Interviewer: A tyrosine on a strand, with two binder helices leaning against it, marks this site on a DUF4286 domain-containing protein from Niabella.

The target sequence is: MKPAFIWNVTTKVAPEIHKNWLAWLKEVHIPAYLATGCFYDALVLKLLGQEEEDGFTYAVQFYARSVTDYKVFAEQHYPALHMNMMATWGADCYGFESALEVVN

The starting minibinder, 93 residues long, is: YNYEAAIERVKEELKGYPKAMFLLNRLQRLVRRFVREADPSTPPVARVGKRAQELLEELEEKLKNGEFKSEFEILDFINKILELVFRYLEENQ

Predicted structure:
Amino acid sequence: MKPAFIWNVTTKVAPEIHKNWLAWLKEVHIPAYLATGCFYDALVLKLLGQEEEDGFTYAVQFYARSVTDYKVFAEQHYPALHMNMMATWGADCYGFESALEVVN
Amino acid sequence: YNYEAAIERVKEELKGYPKAMFLLNRLQRLVRRFVREADPSTPPVARVGKRAQELLEELEEKLKNGEFKSEFEILDFINKILELVFRYLEENQ
């Protein structure tokens, strides 16, 4: 199913912890996002052709059925989820978030 | 602007904060990439560069004045600078 909206999180992950980060992503972080009810699926992408000296770059794309679902997420769930990620990984990872509307 | 000198001044204030020091070293590498790869004559690069300068100066000032309540707050501040620079570099590949 094609989403109406994608919450994209791009993260540079330090080399020495990247396997633990991927395990955490799959076992804890993605399930927590899906449990909000605002997203119905997630896609984990590794960015190729990147400089890997400082680690690996991943894009995690959370799929929402509507912009309304995203707005609920942003207002009600994002602050706590962001804080937990920072508390867990803020010394080892950095990144940015992009709100993407699907236009096709 | 001399990002190397600014970052070195911030490092002097981070002795005693090993996690923040580690993250600042990552910021230093990212800023070196930014300086190497971005054309400073273009308006988006100039804007990102000026904002990064402002944030580094604010970080140094707050560290000197003891304005952070915990290492977490320092990490959060450094992450804002990383996000600024990293977003530009990834969006302008």

How do they meet?

Designer: That tyrosine is the target's Y94. The binder's helix 2 reaches it and the target's loop residues D54 and A91, while helix 4 runs from the target's helical M83 and M86, past Y94, to F96. Every structure and every verdict on binding here comes from computation, not measurement.

Interviewer: With that design as the parent sequence, what does K19R do?

Designer: It is predicted to be tolerated, with no real gain, so the parent stays. Lysine and arginine are both long and positive, and either rests against the target's A91 from helix 2.

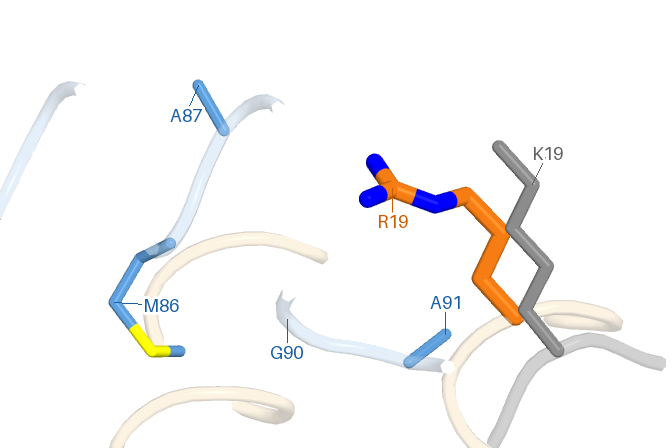
K19R is shown near target G90 and A91, with the old side chain gray, the new one orange and target residues blue. These views use one predicted model apiece and draw its polar contacts as dashes; only those that persist from model to model count as bonds in the text.

Interviewer: What about L23E with F86I?

Designer: That mutant comes out far behind in the prediction, with no reliable placement on the target. In the parent, L23 touches target A91, and F86 on helix 4 lies across target T10, K12, Y94, G95 and F96. A charge may suit the first spot poorly, and isoleucine may cover less of the second.

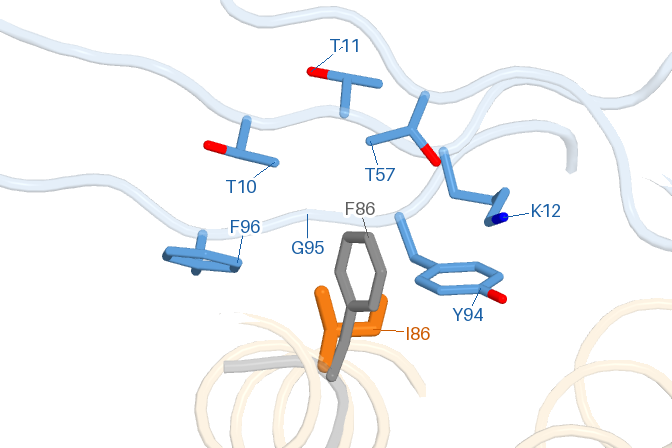
F86I is overlaid on the parent's pose beside target K12, Y94 and F96.

Interviewer: And K19W, F22Y and R87M?

Designer: They are predicted to impair binding severely, leaving the pose uncertain. The parent's R87 contacts target F96 and hydrogen-bonds to the backbone of target E97, a bond methionine's side chain cannot make. The other edits add bulk near target A91, so the cause is unresolved.

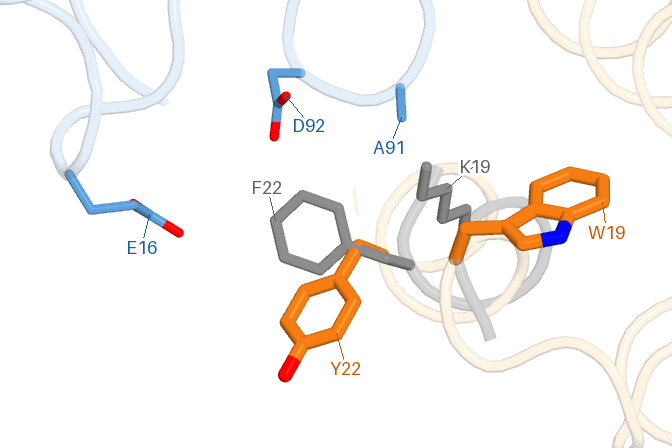
F22Y and K19W are overlaid on the parent's pose near target E16, A91 and D92.

Interviewer: How do F86Y, E90L and E91L fare?

Designer: They come out level in the prediction and are not kept. Tyrosine retains most of the phenylalanine's contacts, losing target T10 but hydrogen-bonding to target T57, which suggests either ring fits. Binder L90 meets target F96 as the glutamate does, and L91 finds no steady partner.

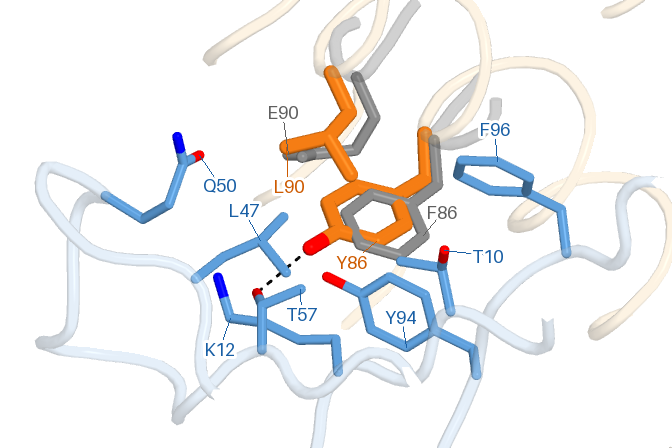
F86Y and E90L appear with target K12, T57, Y94 and F96.

Interviewer: What happens with R26N, F72I and L82D?

Designer: This is expected to be a far weaker binder, and its contacts are unclear. The parent's R26 forms a salt bridge with target D54 and hydrogen-bonds to the backbones of D54 and D92, probably beyond asparagine's reach. L82D also puts a charge beside target Y94, while F72I reshapes the contact with the target's methionines.

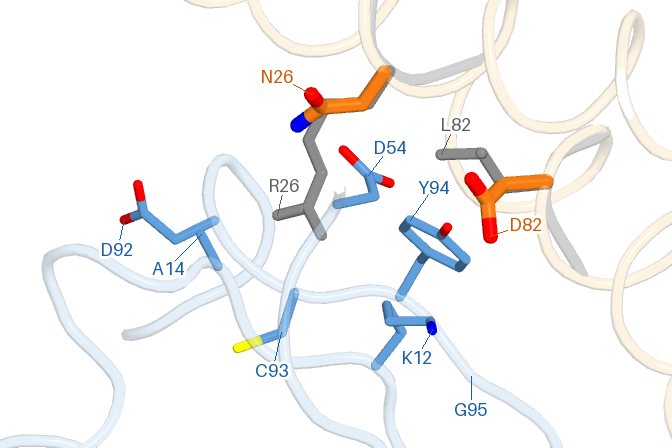
R26N and L82D are overlaid on the parent's pose near target D54, D92 and Y94.

Interviewer: And L75W with Q93N?

Designer: The pair is predicted to be very damaging, with no dependable pose. Binder L75, on helix 4, sits against target A91, where tryptophan may be too large. The binder's terminal Q93 only grazes target Q50, making it the less likely cause.

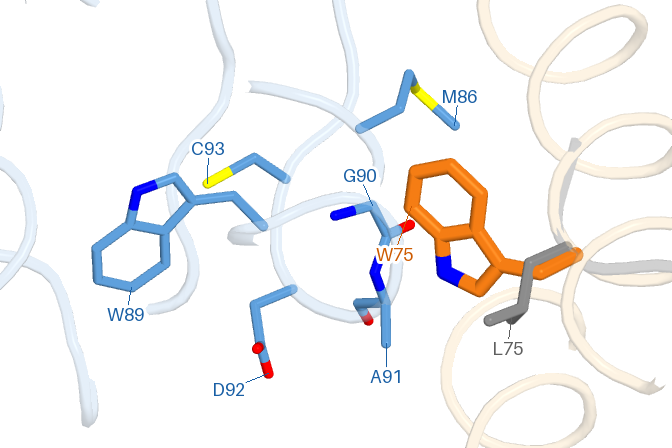
L75W is overlaid on the parent's pose beside target M86, G90 and A91.

Interviewer: What of N79S and F86V?

Designer: The mutant is predicted to bind much more weakly and has no settled position. The parent's N79 touches target M86 and hydrogen-bonds to the backbone of target G90. Serine may fall short there, and valine offers no ring to spread over the strands.

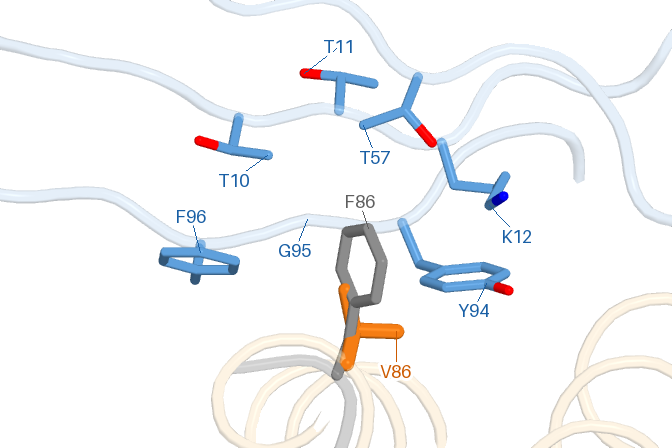
F86V is overlaid on the parent's pose beside target K12, Y94 and F96.

Interviewer: Suppose the edits are N79Y, L82M and E91Q?

Designer: They come out far behind in the prediction, without a trustworthy arrangement. Tyrosine could crowd the target's G90 loop, or methionine could fit poorly against target Y94. Binder E91 hardly reaches the target to begin with.

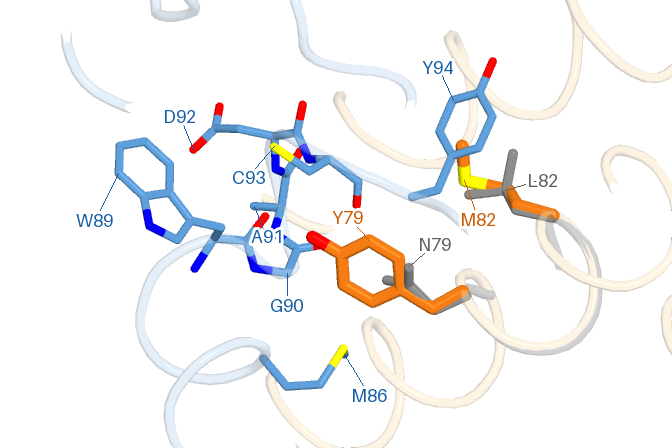
N79Y and L82M are overlaid on the parent's pose near target M86, G90 and Y94.

Interviewer: How about K19F, R26Q and E83H?

Designer: A much weaker binder is expected, its placement uncertain. Neutral glutamine cannot keep the salt bridge to target D54, though the side chains facing target A91 and F96 change too.

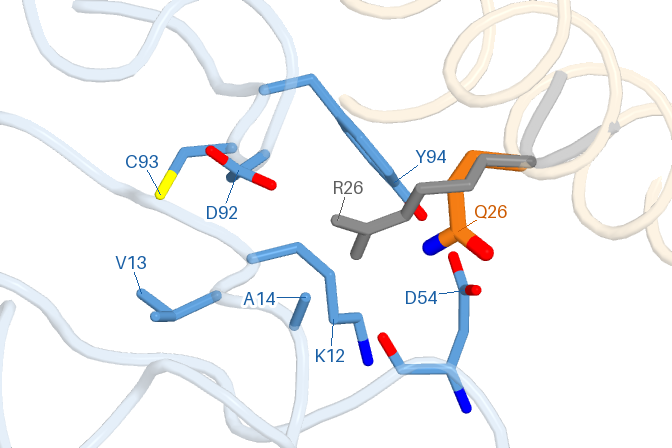
R26Q is overlaid on the parent's pose beside target D54, D92 and Y94.

Interviewer: And L23V, F72R and L82I?

Designer: These are predicted to impair binding greatly, and no clear pose emerges. The parent's F72 lies against target M83 and M86, a greasy surface that plausibly disfavors arginine. The milder swaps facing target A91 and Y94 cannot be judged separately.

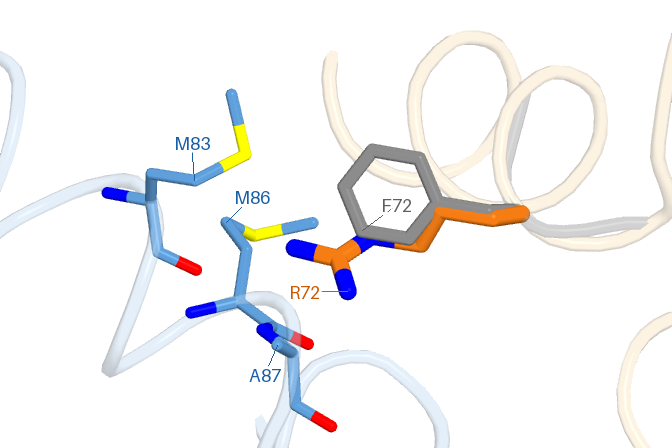
F72R is overlaid on the parent's pose beside target M83, M86 and A87.

Interviewer: What if K19R comes with L75V?

Designer: That is predicted to be highly damaging, with the interface unresolved. Since K19R alone changes little, suspicion falls on L75V, whose shorter side chain may not reach target A91.

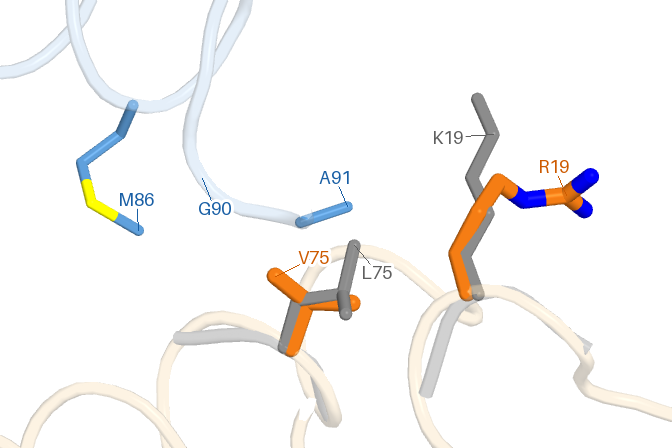
K19R and L75V are overlaid on the parent's pose near target M86, G90 and A91.

Interviewer: And R26H with F72A?

Designer: The mutant is predicted to bind far more weakly, with no reliable contacts to read. Histidine is shorter than arginine and mostly neutral, so probably a poor partner for target D54. Alanine also offers the target's methionines little surface.

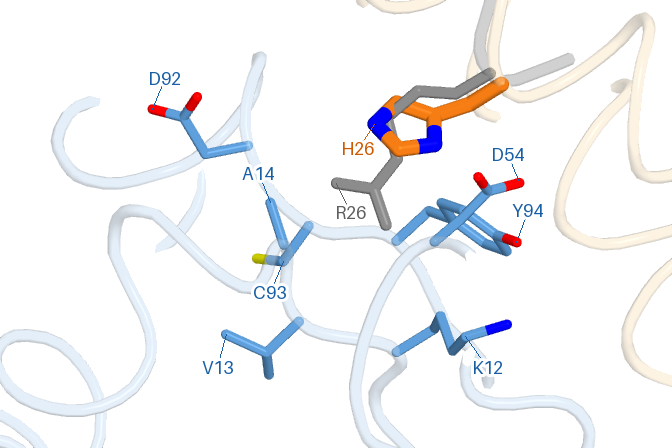
R26H appears with target A14, D54, D92 and Y94.

Interviewer: What does F22R do alone?

Designer: It is predicted to bind far more tightly, and this mutant becomes the parent sequence. Phenylalanine on helix 2 only brushes target E16, A91 and D92, whereas arginine forms a salt bridge with D92, the likely source of the gain. Elsewhere, binder L23 gains contact with target G90, binder N79 loses its hydrogen bond there, and binder R33 nears the like-charged target K12.

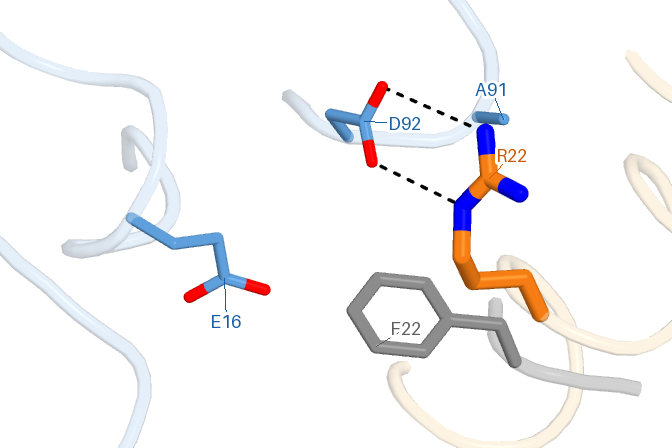
F22R appears with target E16, A91 and D92.

Interviewer: On that parent, what about E83L?

Designer: It comes out far behind in the prediction. Both side chains touch target F96 from helix 4, and leucine removes a negative charge near target E97, which might seem helpful. The contacts do not explain this loss.

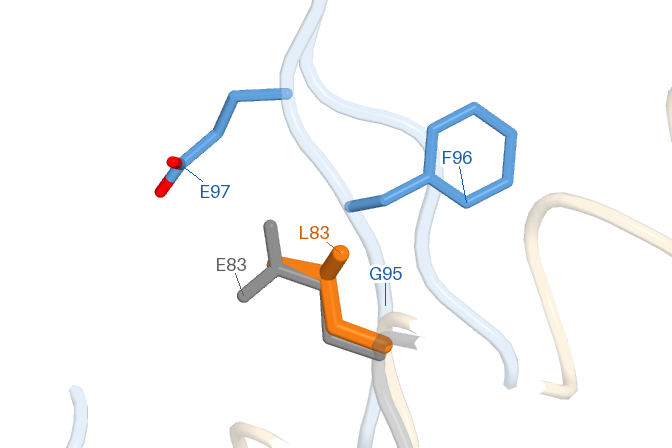
E83L appears with target G95, F96 and E97.

Interviewer: And K19M, L23S and R87Y?

Designer: This is expected to be a much weaker binder, with no convincing pose. Small, polar serine may give up leucine's fit against target G90 and A91, and tyrosine may lose arginine's bond to the target's E97 backbone. K19M also removes a charge near target A91.

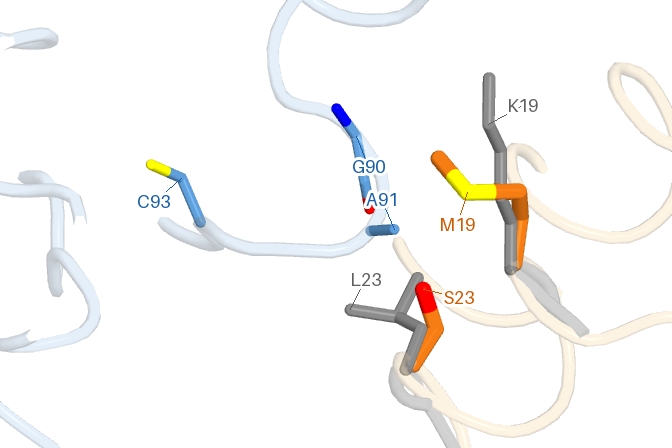
K19M and L23S are overlaid on the parent's pose near target G90, A91 and C93.

Interviewer: How do L82I, F86H and R87N fare?

Designer: Together they are predicted to be severely damaging, and the placement is doubtful. All three alter helix 4 along the target's strand from Y94 to E97. A smaller, more polar ring at 86 and a shorter reach at 87 could both contribute.

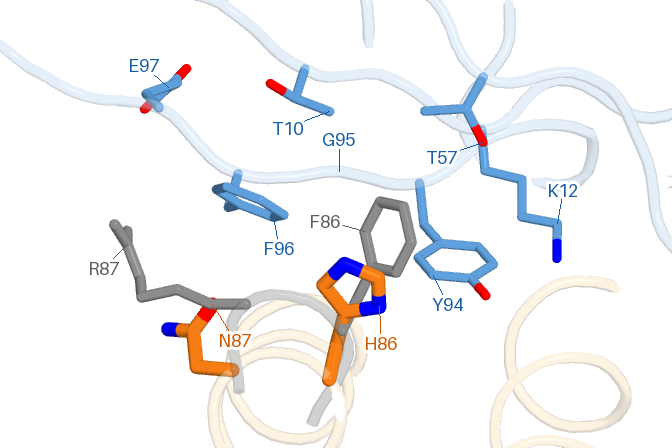
F86H and R87N appear with target K12, Y94, F96 and E97.

Interviewer: What about E83G with E90V?

Designer: The pair is predicted to improve binding and joins F22R in the parent sequence. Valine keeps the contact with target F96, while glycine scarcely touches it and removes the charge near target E97. Binder D76 gains a hydrogen bond to target H82, binder N79 regains its bond to target G90, and binder F86 trades target T10 for T57. A nonpolar neighbor may suit F96, but neither edit is isolated, and E83L shows that losing that charge is not sufficient.

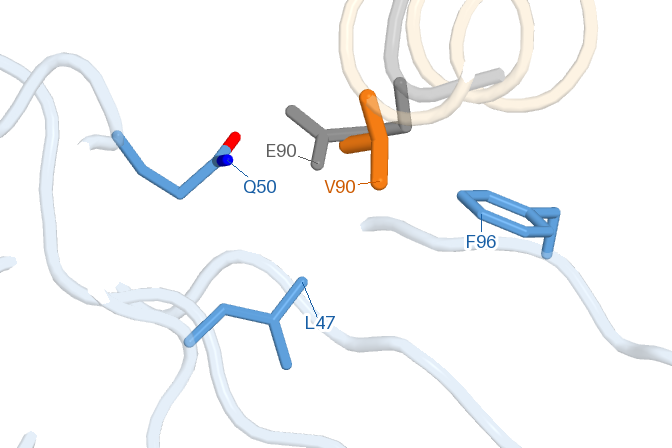
E90V appears with target L47, Q50 and F96.

Interviewer: And L23V, F72V and L82A?

Designer: This mutant comes out ahead in the prediction, so all three carry forward. Binder V23 touches target G90 as well as A91, V72 shifts from target M83 and M86 to M86 and A87, and A82 still meets target Y94. Binder R26, L75 and D76 add contacts with target D92, G90 and M83, respectively. Smaller nonpolar side chains may let the helices settle closer. L23V also occurs in an earlier losing mutant, so a group's outcome says little about each member.

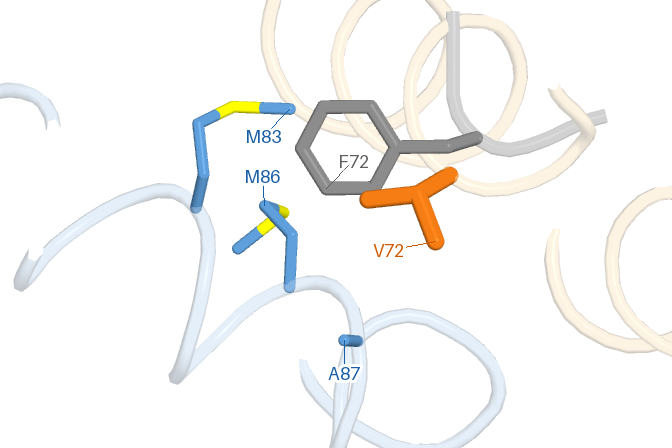
F72V appears with target M83, M86 and A87.

Interviewer: What do D76E and R87E do?

Designer: They are predicted to be tolerated, without advantage, so the parent stays. Binder E76 keeps the hydrogen bond to target H82 and contact with M86, but loses M83. Binder E87 still touches target F96 without bonding to the E97 backbone, suggesting that bond is dispensable here.

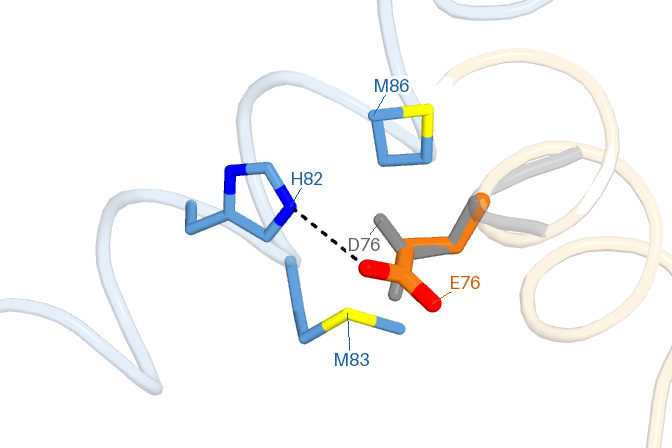
D76E appears with target H82, M83 and M86.

Interviewer: Which design stands best overall?

Designer: The one carrying F22R, L23V, F72V, L82A, E83G and E90V, which is expected to be a far stronger binder than the start and has a confidently modelled interface.

Its sequence is: YNYEAAIERVKEELKGYPKAMRVLNRLQRLVRRFVREADPSTPPVARVGKRAQELLEELEEKLKNGEFKSEVEILDFINKIAGLVFRYLVENQ

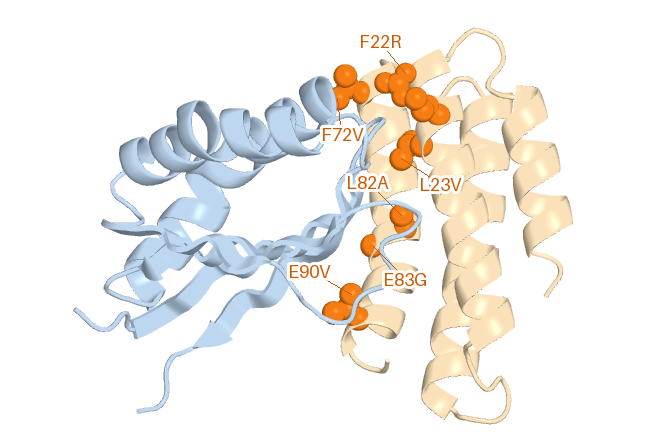
The whole complex shows the target in pale blue and the binder in pale orange, with side chains that differ from the start as orange spheres.

Interviewer: So what does this target want from a binder?

Designer: The predictions favor arginines on helix 2 facing the target's acidic loops: binder R22 at D92, and R26 and R29 at D54. Only R22 has its benefit isolated. On helix 4, they favor phenylalanine or tyrosine at 86 over target Y94 and F96, leucine at 75 against the target's G90 loop, and hydrogen-bonding side chains at 76 and 79. Compact nonpolar residues at 23, 72, 82 and 90, with glycine at 83, do well in combination.

They disfavor leucine at 83 and probably valine at 75. With less certainty, because those edits come in groups, they also argue against replacing R26, putting charges at 23, 72 or 82, adding large rings at 75 or 79, and shrinking the side chain at 86.